Student: The target is a Rieske domain-containing protein: MFHRIIRTLELYDGLRLPVRVAGVELLLVHDDGRTWLIQRRCPHGDFPLERATVHRGVLRCPGHGLEFSLDSGRCPGQSYQLRRYHIDYEGPWLGVWVADGD

The starting binder is an antibody Fv, numbered sequentially along each chain: VH: EVQLVESGAEVKKPGSSVKVSCKASGYTFTDHEIHWVRQAPGQGLEWMGGIDPGDGRTYYAQKFQGRVTITADESTSTAYMELSSLRSEDTAVYYCARDDEIIIFAMGVWGQGTTVTVSS VL: QSALTQPASVSGSLGQSVTISCTGTSSDVERSLGVSWYQQHPGKAPNLMIYERLRPSGVSNRFSGSKSGNTASLTISGLQAEDEADYYCSSTLIDDTIVFGGGTKLTVL

Folding the sequences together gives this model.
């Protein structure tokens, strides 16, 4: 089923929306006209990413300053990976398709 | 429909403990956090703590650290808040609240409150 | 832990607009994980009205939220009699703990 998060008209640069999707805590990030859905906490030190800065698709964790590509999830020079989730659009809504349980 | 039903009113003596229950229904219990908020007569709201029933992680306001214990029982879809060493200033309405359907920092569903009266 | 400061009371006439402020330190507001607003009628549990700039499903578009620096604001337009209630801001801090403001009584004249 489609899990609605926010209407696309409500998106704005700098948006950080902490959400729960199927029991998983995630962060919706909109910046530079682009939107990503990522894990809520930094994979390095579990620091909340709501206050992370984003510049040219690079997210900087405010905890220890590690930088992650929002397009690949990679942290250059490190083994840490920022988990990213696929977003979808249905009508005016941004959301996520969640498989019904098997 | 999502509902939180709290246990009945309590009258307690100073120095005792109280345990308030919050039975959840209408959703998957482990998918949402439960928070406890109290309101003394004529006063504002005061957050006490919360629990993530999915992994058992708890959070406590500094003021209540050491006196409050928050637990959850997945098999009965029930959260509990126990406050020990009661004082007269603990007289209040105690609410349980679930986070919003989408937004995890907002309390979107509330119980009707449990009145706890502490008097000698 | 810093408290969020709200005016004790505000008033407005039917059909007008009012704004309720919520002020704290940088860590309580500007650098927090988010600010919410709750409405409470006498004898009732609080009801979530606003998270940051967003309205939960079912909340009238007469309610709007904003934040600038260390002040969050709730604006209610087109005041109606049922808007008379107590209003609380709350903030989630960086350590995932939550604080409430002292509350504001709104009187509709």
């Amino acid at each position: 089923m489609f899990h609605r998060i926010i209407r696309t008209l409500e998106l704005y640069d700098g948006l950080r929306l902490p959400v729960r999707v199927a029991g998983v805590e995630l962060l919706l990030v909109h910046d530079d006209g682009r939107t990503w859905l990522i894990q809520r906490r930094c994979p390095h030190g579990d620091f909340p990413l709501e206050r992370a800065t984003v510049h040219r698709g690079v997210l900087r964790c405010p905890g220890h300053g590690l930088e992650f590509s929002l397009d690949s999830g990679r942290c250059p020079g490190q083994s840490y990976q920022l988990r990213r989730y696929h977003i979808d659009y249905e009508g005016p809504w941004l959301g996520v398709w969640v498989a019904d349980g098997d | 429909e999502v509902q939180l039903v709290e246990s009945g009113a309590e009258v307690k003596k100073p120095g005792s403990s109280v345990k308030v229950s919050c039975k959840a229904s209408g959703y998957t219990f482990t998918d949402h956090e439960i928070h406890w908020v109290r309101q003394a007569p004529g006063q504002g709201l005061e957050w006490m703590g919360g629990i993530d029933p999915g992994d058992g992680r708890t959070y406590y306001a500094q003021k209540f650290q050491g006196r409050v214990t928050i637990t959850a029982d997945e098999s009965t879809s029930t959260a509990y808040m126990e406050l020990s060493s009661l004082r007269s200033e603990d007289t209040a309405v105690y609410y349980c609240a679930r986070d919003d359907e989408i937004i995890i920092f907002a309390m979107g569903v509330w119980g009707q409150g449990t009145t706890v009266t502490v008097s000698s | 832990q810093s408290a969020l400061t709200q005016p004790a009371s505000v008033s407005g006439s039917l059909g007008q607009s009012v704004t309720i402020s919520c002020t704290g330190t940088s860590s309580d507001v500007e650098r927090s994980l988010g600010v919410s607003w709750y409405q409470q009628h006498p004898g009732k549990a609080p009801n979530l009205m606003i998270y940051e700039r967003l309205r939960p499903s079912g909340v009238s578009n007469r309610f709007s939220g904003s934040k600038s620096g260390n002040t969050a604001s709730l604006t209610i337009s087109g005041l109606q009699a049922e808007d008379e209630a107590d209003y609380y801001c709350s903030s989630t801090l960086i350590d995932d703990t939550i604080v409430f403001g002292g509350g504001t009584k709104l009187t509709v004249l």

How does it sit?

Tutor: All structures and outcomes here are computed, not measured. The heavy-chain CDR3 loop lies along target strand residues L17 to R20. The light chain reaches target I6, Y12 and L17, and also R40, R41, F47, E50 and R51.

Student: Heavy-chain D55 and light-chain S57 have no steady contact, and light-chain R31 grazes target R51. Does a candidate combining heavy-chain D55->K with light-chain R31->N and S57->P gain affinity?

Tutor: No, predicted affinity is about unchanged. The lysine brushes target E25, the asparagine grazes R51 and the proline has no steady partner. Light-chain E30 loses its backbone hydrogen bond to R51. These positions seem peripheral.

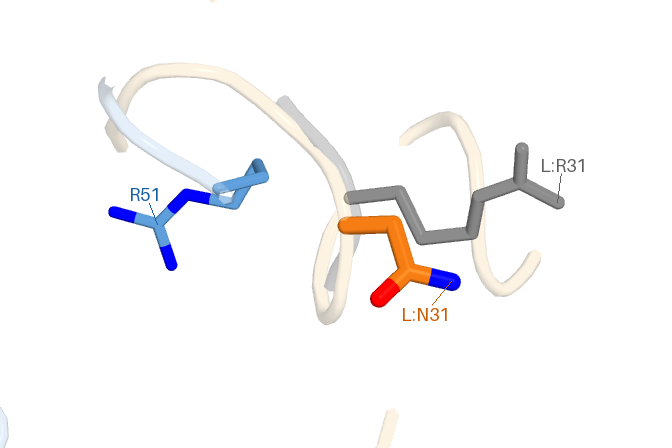
Light-chain R31->N beside target R51, with the old side chain gray, the new one orange and target residues blue. In every panel, a dashed line is a polar contact in that particular model; the text follows the consensus of the predictions, so the two can differ.

Student: Heavy-chain I104 nestles against target P18, V19, R20 and E25. Gain, loss or no change from I104->P?

Tutor: A large predicted loss, with no reliable bound arrangement. Proline is shorter and constrains the backbone, which probably spoils the fit along the strand.

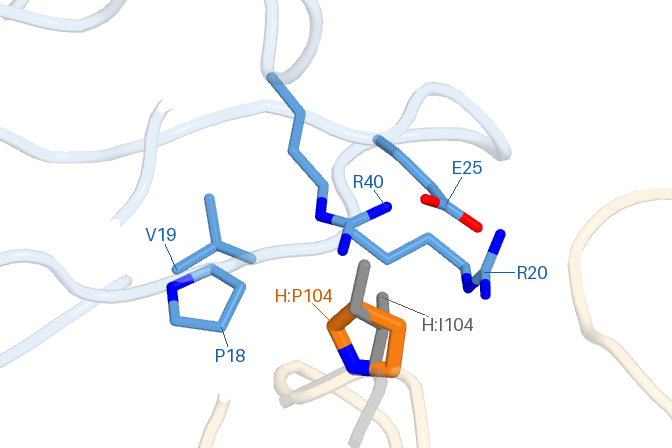
Heavy-chain I104->P with target P18, V19, R20 and E25.

Student: Heavy-chain D99 forms a salt bridge with target R20, light-chain R53 touches target Y12, and light-chain D96 pairs with target R40 and R41. How would D99->Q, R53->W and D96->E together affect complex formation?

Tutor: It is predicted to be disfavoured, and the new contacts are uncertain. Removing the charge facing R20 may contribute, but no replacement is isolated.

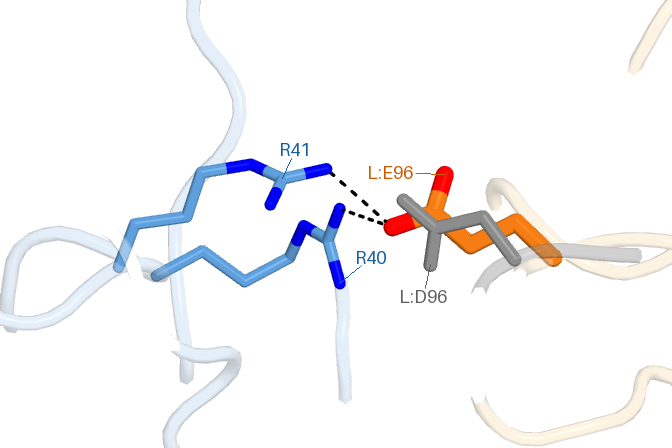
Light-chain D96->E with target R40 and R41.

Student: Heavy-chain I102 touches target I5 and V19 and bonds backbone to backbone with R20. What is the predicted binding consequence of I102->V?

Tutor: None. Valine, also branched and hydrophobic, keeps these contacts, so the extra carbon seems dispensable.

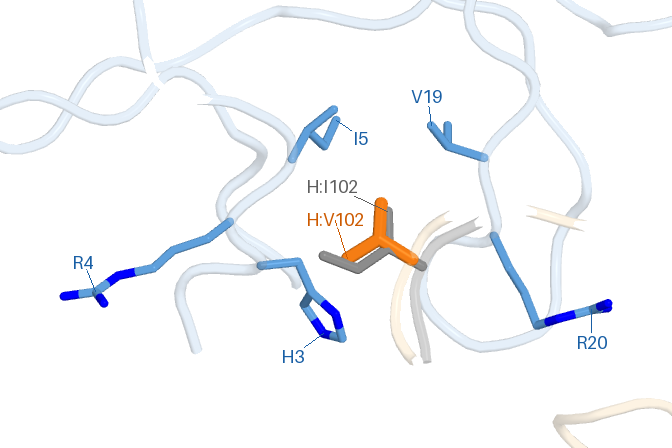
Heavy-chain I102->V with target I5, V19 and R20.

Student: Heavy-chain D31 meets target R20 and G23, heavy-chain D99 pairs with R20, and heavy-chain F105 rests on target P18 and R40. Summarise the consequence of combining D31->E, D99->E and F105->Y.

Tutor: Essentially unaltered predicted binding. Both acids keep their R20 bonds, and tyrosine adds hydrogen bonds to target R40 and E50. However, the G23 contact goes, and heavy-chain I102 loses its V19 packing and R20 bond. Gains and losses may cancel.

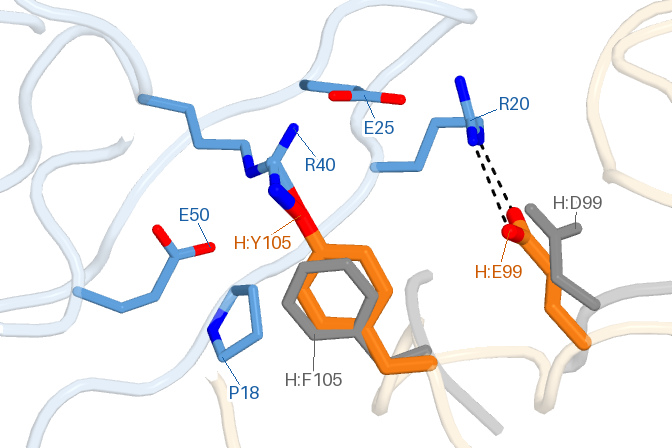
Heavy-chain F105->Y and D99->E with target P18, R20, R40 and E50.

Student: Heavy-chain I102, I104 and F105 cover target I5, P18 to R20, E25 and R40. Could I102->D, I104->N and F105->V together tighten the hold?

Tutor: No, the predicted hold is far looser, without a dependable pose. Polar side chains probably suit this largely hydrophobic patch poorly, though the smaller valine could also contribute.

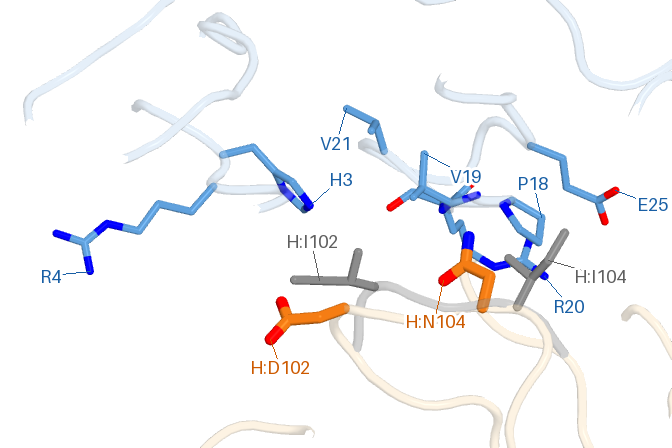
Heavy-chain I104->N and I102->D laid onto the parent sequence's pose, with target P18, V19, R20 and E25.

Student: Light-chain I94 leans on target F47. Is I94->E a gain-of-affinity replacement?

Tutor: No, computed affinity stays similar. Glutamate exchanges that packing for a salt bridge with target R51, apparently an even trade. The starting design remains the parent sequence.

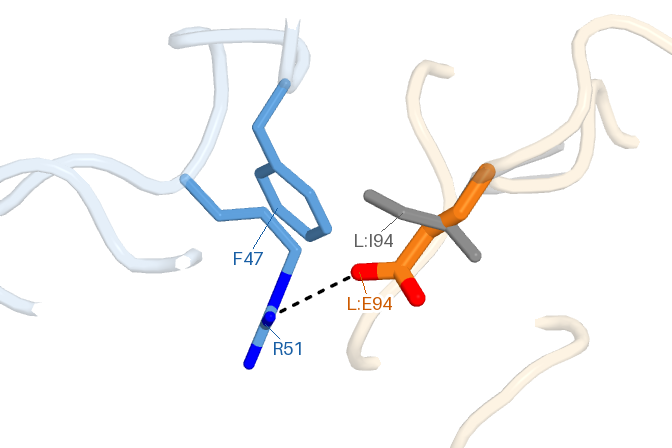
Light-chain I94->E with target F47 and R51.

Student: Light-chain S32 only skims target R51. Gain, loss or no change from S32->Y?

Tutor: A large predicted gain, and this candidate becomes the parent sequence. The tyrosine makes a backbone hydrogen bond with R51, and light-chain L33 now also touches R51, although light-chain D96 nears the like-charged target E25. The larger residue may settle its loop against the target.

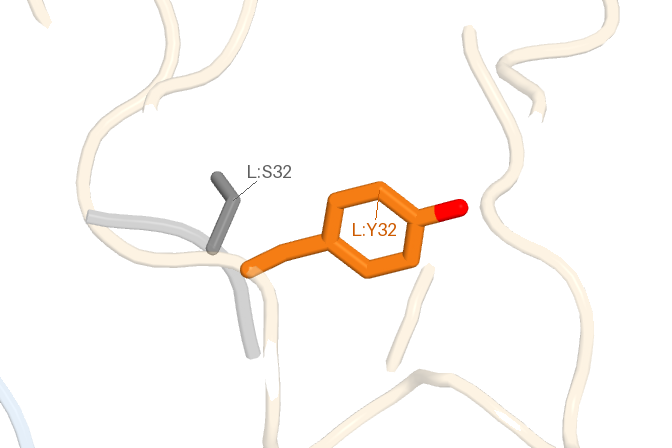
The light-chain S32->Y site, with no target residue close enough to draw.

Student: Heavy-chain E33 now forms a salt bridge with target R20 and lies near target E25. Predict the effect of E33->N on complex formation.

Tutor: It is predicted to be favoured, and the replacement joins the parent sequence. Asparagine hydrogen-bonds to R20, probably keeping a useful link while relieving repulsion from E25.

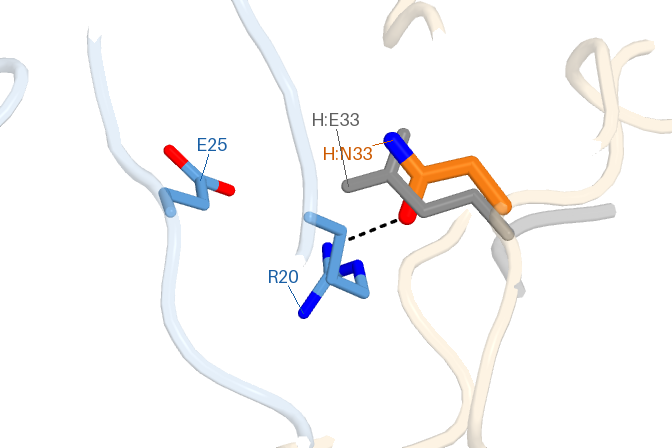
Heavy-chain E33->N with target R20 and E25.

Student: Heavy-chain F105 now grazes target R40, light-chain Y32 bonds to target R51, and light-chain L54 covers target I6 and L17. Briefly, what follows from F105->L, Y32->H and L54->G together?

Tutor: A steep predicted decline. The pose shifts: leucine meets target P18, histidine loses R51, and glycine merely brushes target E10. Target R20 swaps heavy-chain N33 and D52 for D99, and new light-chain bonds reach target R7 and Y12. Lost light-chain anchoring is a plausible cause, but the effects cannot be separated.

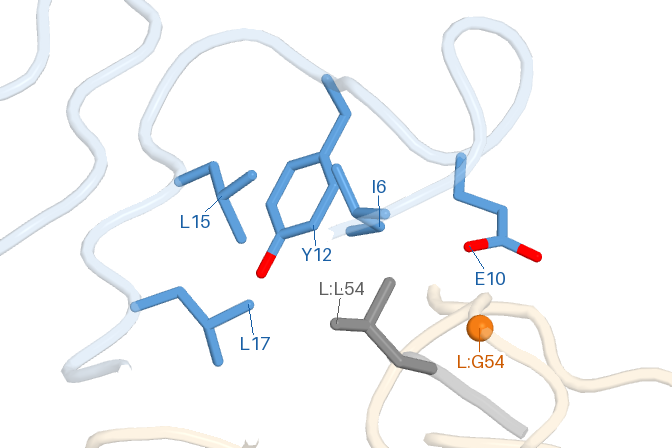
Light-chain L54->G with target I6, E10 and L17.

Student: Heavy-chain I104 touches target P18, V19, R20 and E25, and now shares a backbone hydrogen bond with P18. Summarise the consequence of I104->W.

Tutor: Greatly reduced predicted binding. Tryptophan keeps the bond and most packing but loses V19. Its broad ring probably fits poorly where branched isoleucine tucks in.

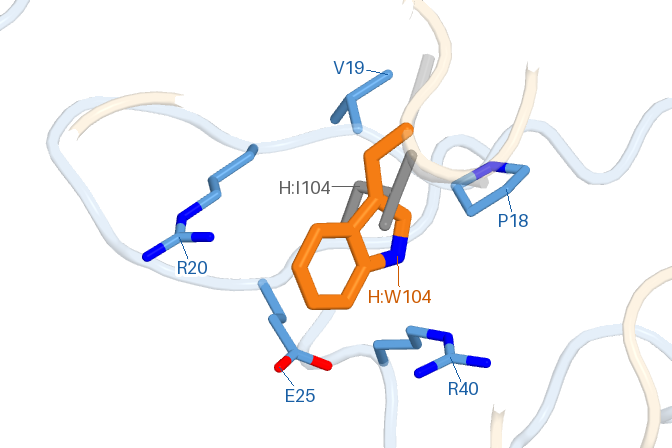
Heavy-chain I104->W with target P18, V19, R20 and E25.

Student: Heavy-chain I102 still meets target I5, V19 and R20, while light-chain V35 and P56 lack steady contacts. Could I102->V, V35->I and P56->I together give a tighter hold?

Tutor: Yes, a tighter hold is predicted, and all three enter the parent sequence. Valine keeps the same contacts and neither new isoleucine engages the target, so contacts do not explain the gain. Since I102->V alone is neutral in the starting design, the light-chain replacements may help indirectly.

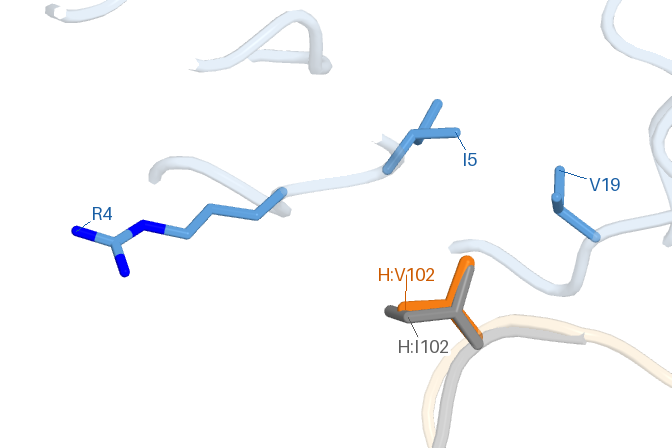
Heavy-chain I102->V with target R4, I5 and V19.

Student: Heavy-chain H32 skims target R20, and light-chain R31 now has no steady partner. Heavy-chain I104 retains its contacts and also reaches target R40. Does combining H32->Y, R31->N and I104->P raise affinity?

Tutor: No, predicted affinity falls. Tyrosine and asparagine add no contacts, while proline keeps only its packing against target P18 and V19. Heavy-chain F105 trades target R40 for E25. Proline lacks an amide hydrogen and loses the P18 backbone bond, making it the likeliest cause given its effect alone.

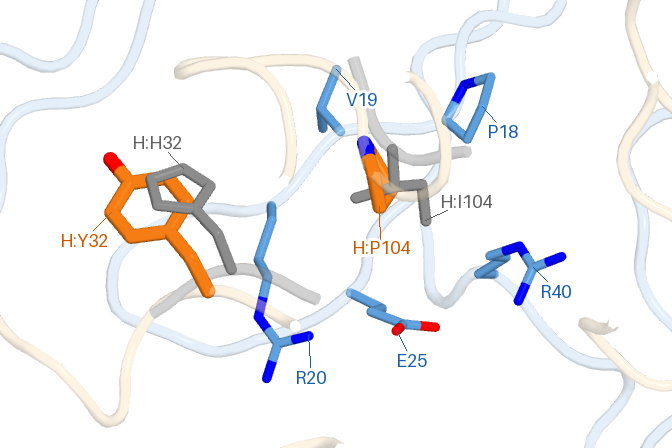
Heavy-chain I104->P and H32->Y with target P18, V19, R20 and R40.

Student: Light-chain R55 just reaches target E10. Gain, loss or no change from R55->S?

Tutor: No appreciable predicted change, so the parent sequence stays. Serine's contact is equally marginal, suggesting that the charge contributes little.

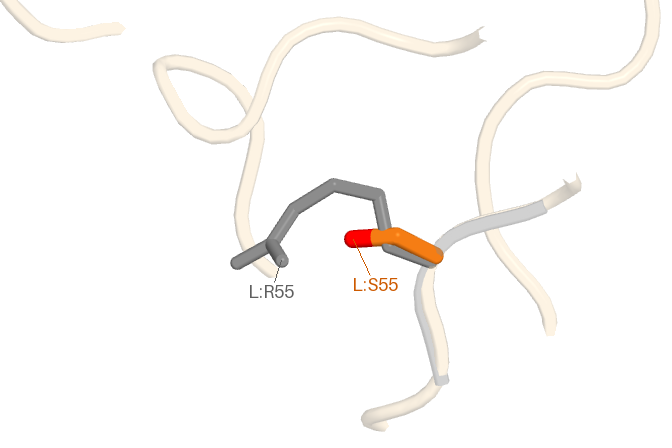
The light-chain R55->S site, with no target residue near enough to show.

Student: Light-chain V29 has a backbone hydrogen bond with target R51. Predict how V29->E affects complex formation.

Tutor: It is predicted to be about unaffected, and the replacement is not kept. Glutamate retains the bond and adds a salt bridge with R51, perhaps offset by the cost of shedding water.

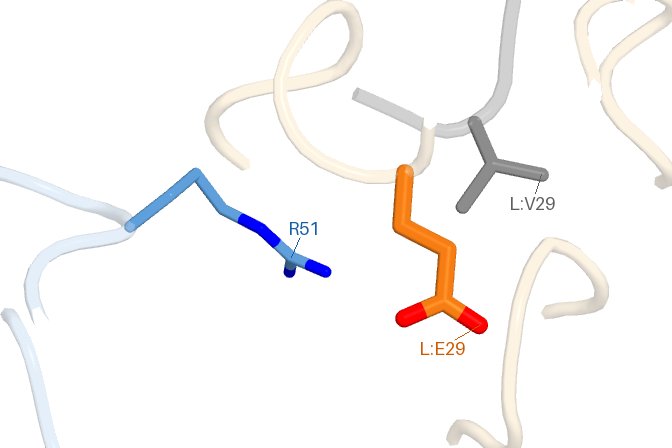
Light-chain V29->E with target R51.

Student: Which candidate ranks best overall?

Tutor: The one carrying heavy-chain E33->N and I102->V with light-chain S32->Y, V35->I and P56->I. It ranks far above the start in predicted binding, with a confidently modelled interface: VH: EVQLVESGAEVKKPGSSVKVSCKASGYTFTDHNIHWVRQAPGQGLEWMGGIDPGDGRTYYAQKFQGRVTITADESTSTAYMELSSLRSEDTAVYYCARDDEVIIFAMGVWGQGTTVTVSS VL: QSALTQPASVSGSLGQSVTISCTGTSSDVERYLGISWYQQHPGKAPNLMIYERLRISGVSNRFSGSKSGNTASLTISGLQAEDEADYYCSSTLIDDTIVFGGGTKLTVL

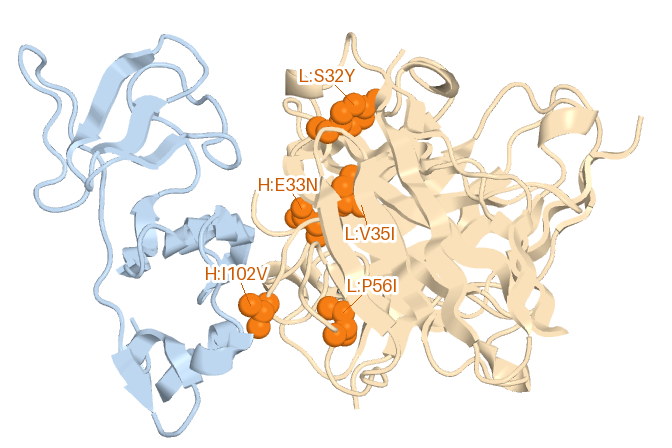
The whole final complex, with the target pale blue, the binder pale orange and side chains differing from the start as orange spheres.

Student: What does this target want from a binder?

Tutor: The predictions favour a hydrophobic heavy-chain loop bonded backbone to backbone with target P18 and R20, with isoleucine at 104 and valine or isoleucine at 102. Heavy-chain I103 and light-chain Y51 and L54 cover target L17, though none is varied alone.

They also favour tyrosine at light-chain 32, near target R51, and neutral asparagine at heavy-chain 33, where target R20 has the acidic E25 nearby. Acids at heavy-chain 52 and light-chain 96 pair with target arginines, but new salt bridges to R51 bring no clear predicted benefit. The predictions argue against proline or tryptophan at heavy-chain 104 and, from combined replacements only, against making that loop polar or stripping away the light-chain contacts.